One acidic side chain gives this target site its character: an aspartate on a helix, beside a tyrosine, an alanine and a glycine that leave room for a flat ring. Nearby, the chain's tail is rich in lysine, so a binder meets negative charge on one side and positive charge on the other. The target is a phage protein from Absicoccus, and the binder is an antibody Fv. All structures and binding effects here are computed predictions, not measurements.

Target sequence: MNTMQLEINGKEYTFKASIAFMRDLNKKVKEKANDRDVDVGMIYSLAGVIDRDIEALIDVLYAMNINFTPRIKKETLESYIEDCEDIDGLFDEVTDFLSKANVSKAKMKQLMDAIKKNQKGTK

Starting design, heavy and light variable domains: VH: QVQLLQGGAGLLKPSETLSLTCAVYGGSYFVKYWSWIRQPPGKGLEWIGEINHDGSTNYNPSLESRISISVDTSKNQVFLRVRFVTAADTAVYFCSGLLLDLGTLTFIHIWGQGTMVTVSS VL: DIVMTQSPLSLPVTPGEPASISCRSSQSLVDSDGDSYLVWYLQKPGQAPHLLIYLASNRYSGVPGRFSGSGSGTDFTLKISRVEVEDVGVYYCMQGREDPATFGQGTKLEIK

Computed backbone of the complex, before any changes:
């Protein structure tokens, strides 16, 4: 199916790599780039998730919940991630989900192939 | 075209703090890590340290007590501070980075132009 | 720290002739996957270094085919099959296997 769920503070939240998710992430980058038409905001956040960047994980999960009830507060998500017992497992779950979702799977494959290739030996 | 552009003051007195900056220009990039490297006049290269996208650092033990490296990921900028400089810190300072070009999804390994830092008495 | 030793330190060559630079490490640069974390850089006069070879033998994008790297473990070689005038500068090997990353002393390639 095209959704994932997380239980946070006793509530179940639903997440989807939707078109709304993609637009939300791309809007964030345009605001930073000022006047640039940059459709790379989702790609930037996906690269961050693959690289285990906590801020990227927060941004991606928050955007994936955007049209679902209950709507998670960003503060609640941040606290959950700070206290997460298996943060690497959460990254893996989100990475797997994004790798299968129609909106993100092609870019995830391209990024993972590129990052895997370059993690070895260009330091 | 991609560039790493360096900034910061290049003439210092002993005991002052060296502050250098490095920023990426020429596109949209995800910087996987930054490194700082220095080269004393007429000599070889010395690795100072690195900072990953997530802010974690690794420092050369020989300098660790005096240096800090920090990053502003929103601006794709990295910073180097070296406290209590002496004449031994006189060198050209380079930044380098492993950059993912977000338009082409290819990695680029690139160095900045270098900043000559002179510590005079 | 891993000590990197280059030879020769000065390498005068005639254009069109081959050149070979040796780099030895005080410890093995091999990781668990069998890759050697050895990098070759060229620093042309007045420029920052730029990447030639990574993982001992992989040519970086845009580097001419006349450059090749070989070796594993502790002994590594950079070869230039036919030296061109634009190849002058100082060649450095560097290990990235463990911190601190360390460089060889450099090999200055000059035209005779």
């Amino acid at each position: 199916m095209n959704t994932m769920q997380l239980e946070i503070n006793g509530k179940e939240y639903t997440f989807k790599a939707s078109i709304a998710f993609m637009r939300d992430l791309n809007k964030k980058v345009k605001e930073k780039a000022n006047d640039r038409d940059v459709d790379v905001g989702m790609i930037y956040s996906l690269a961050g998730v693959i690289d285990r960047d906590i801020e990227a994980l927060i941004d991606v999960l928050y955007a994936m919940n955007i049209n679902f009830t209950p709507r998670i507060k960003k503060e609640t998500l941040e606290s959950y991630i700070e206290d997460c017992e298996d943060i690497d497992g959460l990254f893996d779950e989100v990475t797997d989900f994004l790798s299968k979702a129609n909106v993100s799977k092609a870019k995830m494959k391209q990024l993972m192939d590129a990052i895997k290739k370059n993690q070895k030996g260009t330091k | 075209q991609v560039q790493l552009l360096q900034g910061g003051a290049g003439l210092l007195k002993p005991s002052e703090t060296l502050s250098l900056t490095c920023a990426v220009y020429g596109g949209s990039y995800f910087v996987k890590y930054w490194s700082w490297i220095r080269q004393p006049p007429g000599k070889g290269l010395e690795w100072i340290g690195e900072i990953n996208h997530d802010g974690s650092t690794n420092y050369n033990p020989s300098l660790e007590s005096r240096i800090s490296i920090s990053v502003d990921t929103s601006k794709n900028q990295v910073f180097l501070r070296v406290r209590f400089v002496t004449a031994a810190d006189t060198a050209v300072y380079f930044c380098s980075g492993l950059l993912l070009d977000l338009g082409t999804l290819t990695f680029i390994h690139i160095w900045g132009q270098g900043t000559m830092v002179t510590v005079s008495s | 720290d891993i000590v990197m030793t280059q030879s020769p330190l000065s390498l005068p060559v005639t254009p069109g002739e081959p050149a070979s630079i040796s780099c030895r490490s005080s410890q093995s640069l091999v990781d668990s996957d069998g890759d050697s974390y050895l990098v070759w850089y060229l620093q042309k006069p007045g420029q920052a270094p730029h990447l030639l070879i990574y993982l001992a033998s992989n040519r970086y994008s845009g580097v001419p085919g006349r450059f090749s790297g070989s070796g594993s473990g502790t002994d590594f070689t950079l070869k230039i099959s036919r030296v061109e005038v634009e190849d002058v500068g100082v060649y450095y090997c560097m290990q990235g296997r463990e911190d601190p990353a360390t460089f060889g002393q450099g090999t200055k390639l000059e035209i005779k």

The aspartate is target Asp51, its neighbors are Tyr44, Ala47 and Gly48, and the tail lysines include Lys120 and Lys123. Binder residues are numbered sequentially along each chain, not by an antibody scheme. Each trial changes the best design so far, which at first is the starting design.

Trial 1. Heavy-chain Leu98, in CDR-H3, only grazes target Asn118 and Thr122. What does the swap Leu98Asp do?

Result: The score hardly moves, so the best design so far stays as it is. Asp98 gains a hydrogen bond to target Thr122, while heavy-chain Phe107 loses its contacts with target Ala114 and Ile115. A polar gain may be offsetting a greasy loss.

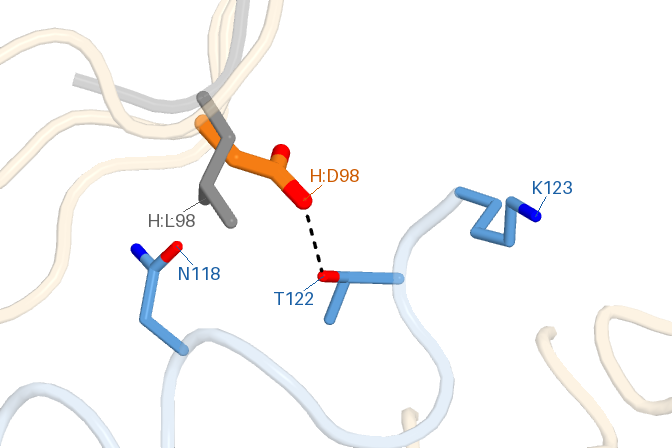
Heavy-chain Leu98Asp, drawn with target Asn118, Thr122 and Lys123; the old side chain is gray, the new one orange and the target blue. The close-ups each come from a single predicted structure, whose polar contacts are dashed; the text counts only contacts that most of the models share.

Trial 2. In CDR-H1, heavy-chain Phe30 lies against target Tyr44, Ala47, Gly48 and Asp51, and heavy-chain Tyr33 touches Lys123 and hydrogen-bonds to the backbone of Thr122 and Lys123. Light-chain Asp31, in CDR-L1, forms a salt bridge with Lys120. What follows from heavy-chain Phe30Thr + Tyr33Phe with light-chain Asp31Tyr?

Result: The combination is strongly disfavored by the calculation and is dropped. No reliable placement emerges for the variant, so its new contacts cannot be read. The swaps remove an aromatic ring, a hydroxyl and a negative charge, and any of these losses could matter; the trial cannot separate them.

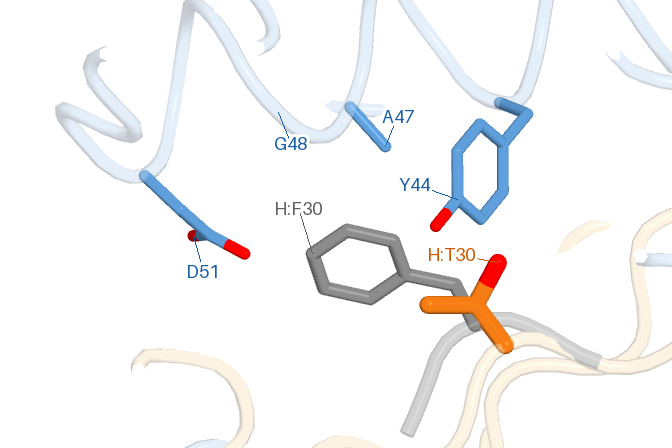
Heavy-chain Phe30Thr, drawn with target Tyr44, Ala47, Gly48 and Asp51.

Trial 3. Heavy-chain Phe30 still covers target Tyr44, Ala47, Gly48 and Asp51. What happens with Phe30Glu alone?

Result: By the score, this variant is far inferior, and Phe30 remains. Again the model settles on no dependable pose. A likely reason is charge: glutamate brings a negative group toward target Asp51, and the ring is lost as well.

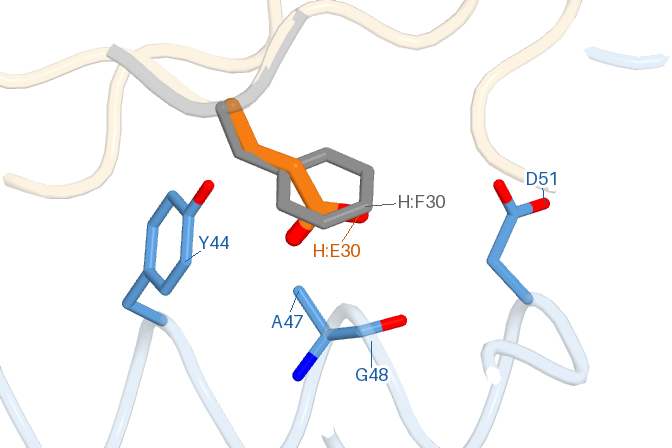
Heavy-chain Phe30Glu, laid onto the earlier design's pose, with target Tyr44, Ala47, Gly48 and Asp51.

Trial 4. Heavy-chain Phe30 keeps the same four neighbors, while heavy-chain Asp54, in CDR-H2, has no lasting contact with the target. What is the effect of Phe30Tyr + Asp54Asn?

Result: The pair is favored by the calculation, and both swaps are carried forward. Tyr30 keeps all the ring contacts and adds hydrogen bonds to target Asp51 and to the backbone of Ala47. Asn54 touches target Asp53 and hydrogen-bonds to the backbone of Asp51. Added polar contacts, and one less negative charge near two aspartates, probably help, but the credit is shared.

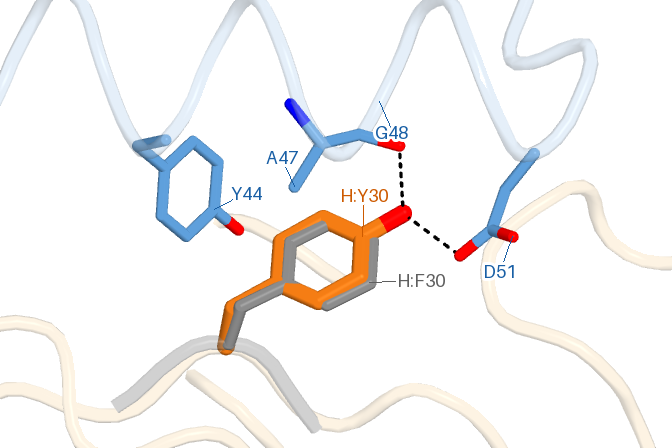
Heavy-chain Phe30Tyr, drawn with target Tyr44, Ala47, Gly48 and Asp51.

Trial 5. Heavy-chain His53, in CDR-H2, rests on target Tyr44 and Asp53 and hydrogen-bonds to Asp53. How does His53Asn fare?

Result: It is inferior by the score, so His53 stays. Asn53 keeps the hydrogen bond to target Asp53 but loses the contact with Tyr44, and hydrogen bonds from heavy-chain Tyr30 and Asn54 also disappear. The smaller, non-aromatic side chain probably covers target Tyr44 less well.

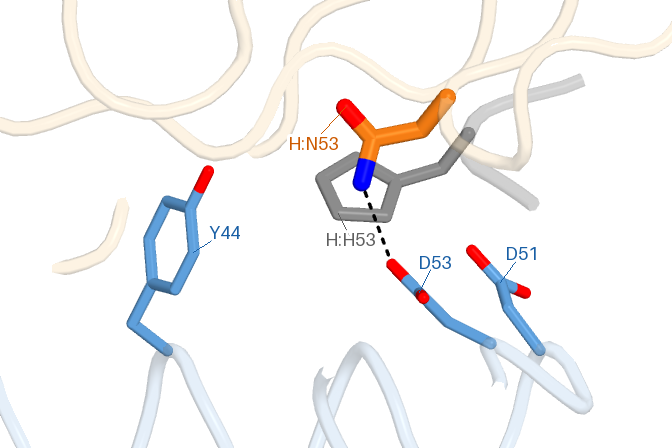
Heavy-chain His53Asn, drawn with target Tyr44, Asp51 and Asp53.

Trial 6. In the best design so far, heavy-chain Tyr33 makes only light contact with target Gln119, Thr122 and Lys123. What does Tyr33Thr change?

Result: The calculation favors threonine here, and Thr33 joins the best design so far. Yet Thr33 has no lasting contact of its own, so the contacts do not explain the gain. Perhaps a smaller side chain simply suits a spot where the large ring was doing little.

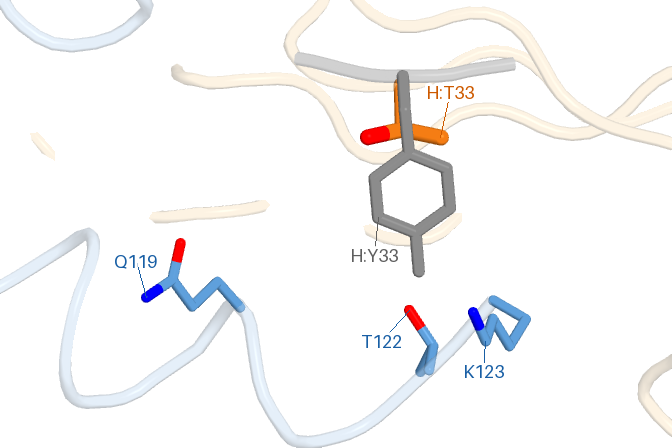
Heavy-chain Tyr33Thr, drawn with target Gln119, Thr122 and Lys123.

Trial 7. In CDR-H3, heavy-chain Ser96 brushes target Lys123 and heavy-chain Leu102 sits on Val40 and Tyr44. Light-chain Tyr54, a framework residue, covers Gly121. What comes of heavy-chain Ser96Thr + Leu102Ile with light-chain Tyr54Ser?

Result: Neither favored nor disfavored, the set is not adopted. Thr96 gains a hydrogen bond to the backbone of target Lys123, and Ile102 touches Ile43 as well as Val40 and Tyr44. Ser54 keeps only a slight contact with Thr122. The loss of a large ring may cancel the small gains.

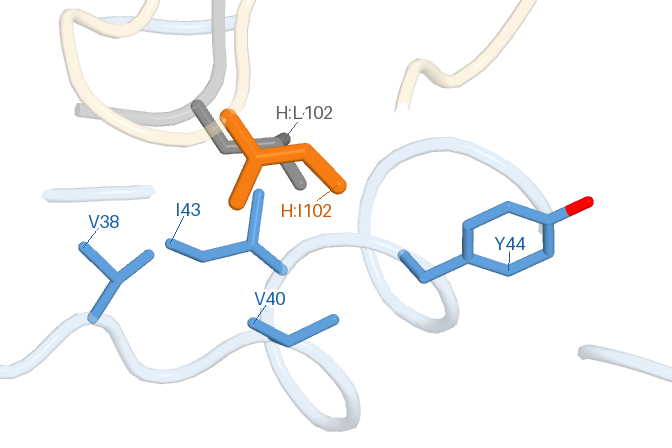
Heavy-chain Leu102Ile, drawn with target Val38, Val40, Ile43 and Tyr44.

Trial 8. Heavy-chain Tyr30 lies on target Tyr44, Ala47, Gly48 and Asp51, with hydrogen bonds to Asp51 and the backbone of Ala47. Light-chain Asp35, in CDR-L1, forms a salt bridge with Lys120. What do heavy-chain Tyr30Asn and light-chain Asp35Lys do together?

Result: Together they are disfavored by the calculation, and neither is kept. Asn30 retains contact with target Ala47 and a hydrogen bond to Asp51, but not the rest. Lys35 has no lasting contact, as expected for a positive charge facing a lysine-rich tail. Which swap costs more is unknown.

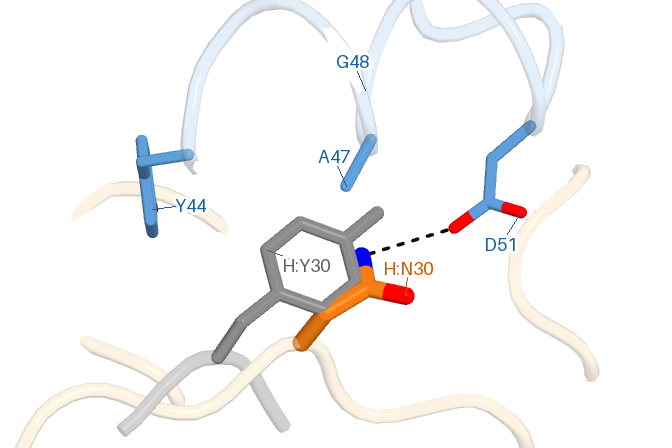
Heavy-chain Tyr30Asn, drawn with target Tyr44, Ala47, Gly48 and Asp51.

Trial 9. Heavy-chain Leu102 sits on target Val40 and Tyr44. What if Leu102Thr is made alone?

Result: The two designs score about level, and Leu102 stays. Thr102 only skims target Ile43 and Tyr44, while other heavy-chain residues pick up contacts: Ser28 with Tyr44, Lys32 with Asp51 and Leu100 with Leu111. These may make up for the smaller, less greasy side chain.

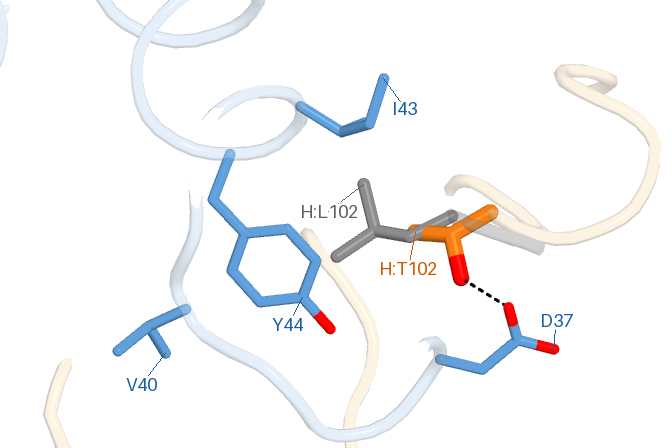
Heavy-chain Leu102Thr, drawn with target Asp37, Val40, Ile43 and Tyr44.

Trial 10. Heavy-chain Asn54 touches target Asp53 and hydrogen-bonds to the backbone of Asp51; light-chain Asp35 pairs with Lys120. What is the outcome of heavy-chain Asn54Phe with light-chain Asp35Glu?

Result: A large drop: the pair is far inferior by the score and is set aside. Phe54 touches target Asp51 and Asp53 but cannot replace the side-chain hydrogen bond. Glu35 keeps the negative charge yet makes no lasting contact. Placing a greasy ring beside two aspartates is a plausible cause, though the second swap may contribute.

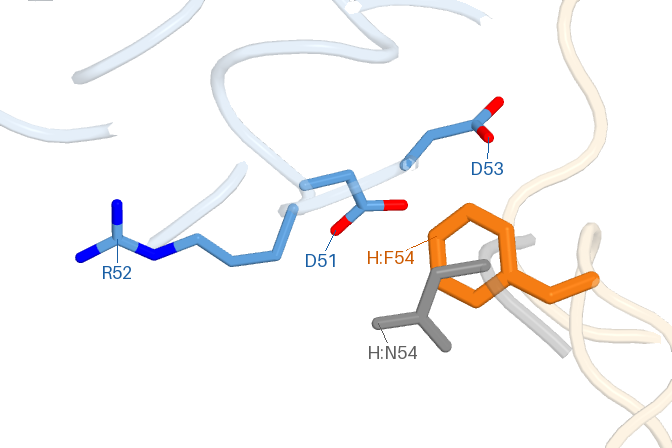
Heavy-chain Asn54Phe, drawn with target Asp51, Arg52 and Asp53.

Trial 11. Heavy-chain Ser28, in CDR-H1, sits at the edge of the site, close to target Ala33, Arg36 and Val40. What does Ser28Trp bring?

Result: Almost nothing by the score, so Ser28 remains. Trp28 covers target Val29, Lys32, Val40 and Tyr44, a clear increase in contact. The contacts do not show why this earns no predicted gain; it is a reminder that more touching is not always better.

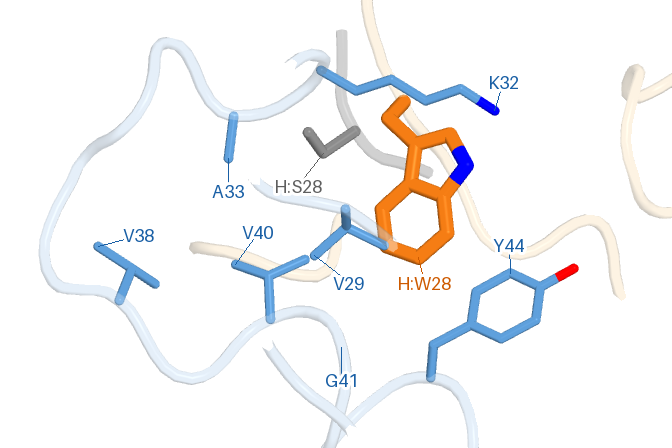
Heavy-chain Ser28Trp, drawn with target Val29, Lys32, Ala33, Val38, Val40, Gly41 and Tyr44.

Trial 12. Heavy-chain Lys32, in CDR-H1, forms a salt bridge with target Asp51. In CDR-H3, heavy-chain Phe107 rests on Ala114, Ile115 and Asn118, and heavy-chain His109 just reaches Thr122. What happens with Lys32Arg + Phe107Pro + His109Asn?

Result: This set is superior by the score, and all three swaps are carried forward. Arg32 keeps the salt bridge with target Asp51 and also touches Ile115. Pro107 lies on Gln119, and Asn109 hydrogen-bonds to that residue's backbone. Light-chain Asp33 and Asp35 lose their salt bridges with Lys120, so the gain comes despite a cost. Arginine's preserved charge and greater reach may help, but no swap is isolated.

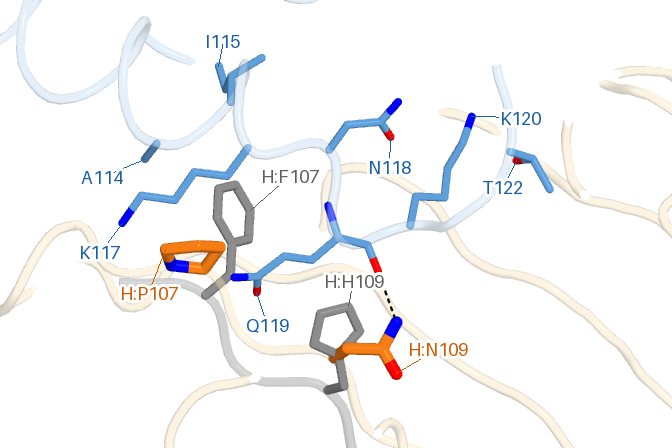
Heavy-chain Phe107Pro and His109Asn, drawn with target Ala114, Ile115, Lys117, Asn118, Gln119, Lys120 and Thr122.

Trial 13. Both in CDR-H1, heavy-chain Tyr29 makes slight contact with target Tyr44 and heavy-chain Thr33 now touches Lys120. What is the effect of Tyr29Leu + Thr33Trp?

Result: The calculation strongly disfavors this pair, and the best design so far is unchanged. Leu29 and Trp33 touch the same target residues as before, but heavy-chain Tyr30 loses its hydrogen bond to the backbone of Ala47, and light-chain Tyr54 and Tyr60 lose contacts with Lys117 and Gln119. Tryptophan's bulk may disturb its surroundings, though Tyr29Leu could share the blame.

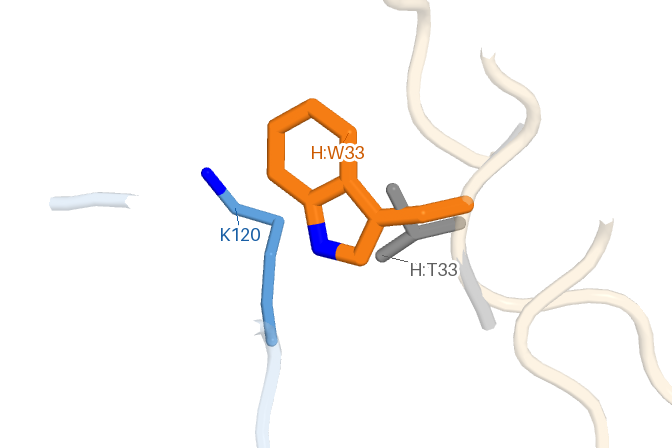
Heavy-chain Thr33Trp, drawn with target Lys120.

Trial 14. Heavy-chain Tyr30 holds its place on target Tyr44, Ala47, Gly48 and Asp51, with its two hydrogen bonds. What does Tyr30Asp do?

Result: Far inferior by the score, it is rejected. Asp30 ends up near target Asp51, the binder shifts, and heavy-chain His53 loses its contacts with Tyr44 and Asp53. Repulsion between two negative charges is the likely reason.

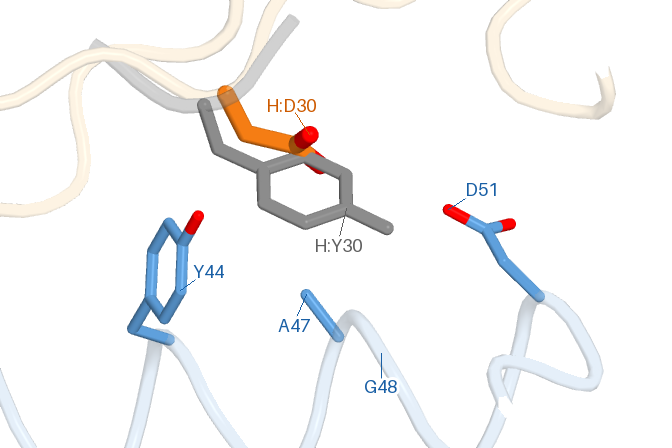
Heavy-chain Tyr30Asp, drawn with target Tyr44, Ala47, Gly48 and Asp51.

Trial 15. Heavy-chain Tyr30 has those same contacts, heavy-chain Arg32 pairs with target Asp51 and touches Ile115, and light-chain Leu55, in CDR-L2, grazes Asn118. What follows from heavy-chain Tyr30Phe + Arg32Gly with light-chain Leu55Ile?

Result: The score falls a long way, and none of the three is kept. Phe30 touches target Ala47, Asp51 and Ile115 but has no hydroxyl for hydrogen bonds. Gly32 has no lasting contact, Ile55 reaches Lys117, and the binder shifts. Losing the positive charge opposite Asp51 is a plausible cause, but the swaps cannot be separated.

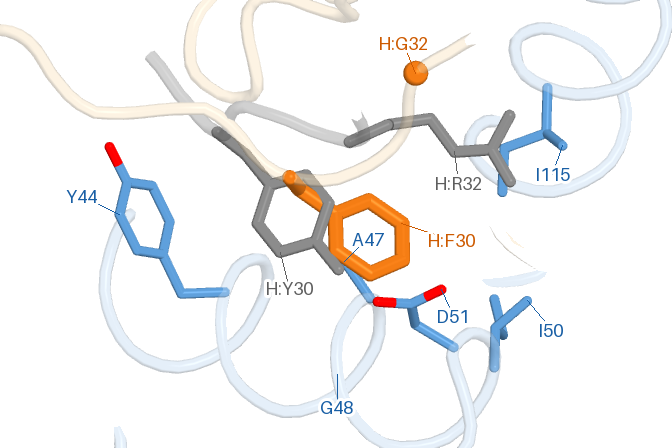
Heavy-chain Tyr30Phe and Arg32Gly, drawn with target Tyr44, Ala47, Gly48, Ile50, Asp51 and Ile115.

Trial 16. Heavy-chain Tyr30 is as before, and light-chain Gly96, in CDR-L3, shares a backbone-to-backbone hydrogen bond with target Lys123. What do heavy-chain Tyr30Pro and light-chain Gly96Glu do?

Result: Strongly disfavored by the calculation, the pair is not adopted. Pro30 scarcely meets target Asp51. Glu96 lies against Lys120, and its backbone bond moves to Gly121 as the binder shifts. Proline offers neither ring nor hydroxyl, which may explain much of the loss, but Gly96Glu came with it.

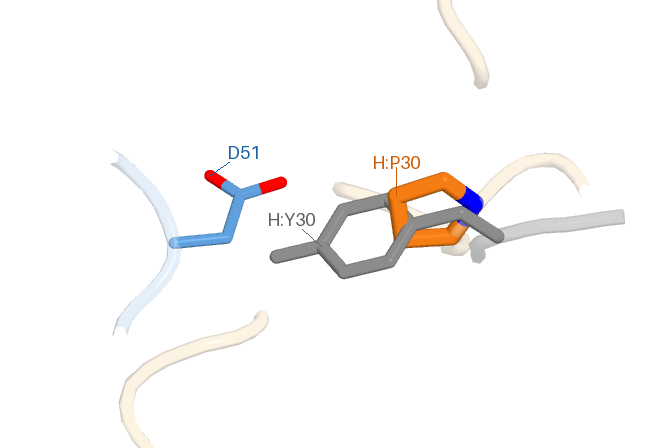
Heavy-chain Tyr30Pro, with the old binder laid onto the new pose and target Asp51 drawn.

The overall best is therefore the design from trial 12, with heavy-chain Phe30Tyr, Lys32Arg, Tyr33Thr, Asp54Asn, Phe107Pro and His109Asn. It is far superior to the starting design by the score, and its predicted interface is a confident one.

Final design, heavy and light variable domains: VH: QVQLLQGGAGLLKPSETLSLTCAVYGGSYYVRTWSWIRQPPGKGLEWIGEINHNGSTNYNPSLESRISISVDTSKNQVFLRVRFVTAADTAVYFCSGLLLDLGTLTPINIWGQGTMVTVSS VL: DIVMTQSPLSLPVTPGEPASISCRSSQSLVDSDGDSYLVWYLQKPGQAPHLLIYLASNRYSGVPGRFSGSGSGTDFTLKISRVEVEDVGVYYCMQGREDPATFGQGTKLEIK

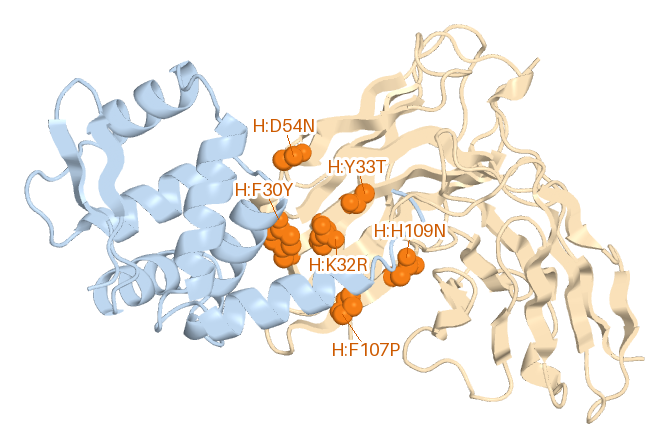
The whole final complex, with the target pale blue, the binder pale orange and the side chains that differ from the start shown as orange spheres.

What does this target want from a binder? The predictions favor a heavy-chain-led interface around target Asp51. At heavy-chain 30 they favor an aromatic side chain, ideally tyrosine, which combines a ring with a hydroxyl. Acids there are the clearest thing to avoid, since aspartate and glutamate each fail alone; threonine, asparagine and proline also lose, but only alongside other swaps. At 32, a positive side chain suits Asp51, with arginine in the best design and glycine in a losing set.

At heavy-chain 53, histidine is preferred to asparagine. At 54, the predictions favor a small polar side chain such as asparagine over phenylalanine, though both comparisons include other swaps. At 33, small threonine beats tyrosine on its own, and tryptophan loses in company. Position 102 is forgiving: leucine and threonine score alike. Proline at 107 and asparagine at 109 belong to a winning set, so their separate worth is unknown.

Toward the lysine-rich tail, negative side chains make sense. In the final model, heavy-chain Glu50 pairs with target Lys120 and light-chain Asp31 with Lys123. Positive charge there is best avoided on general grounds, although the one such swap tried, light-chain Asp35Lys, was never tested alone.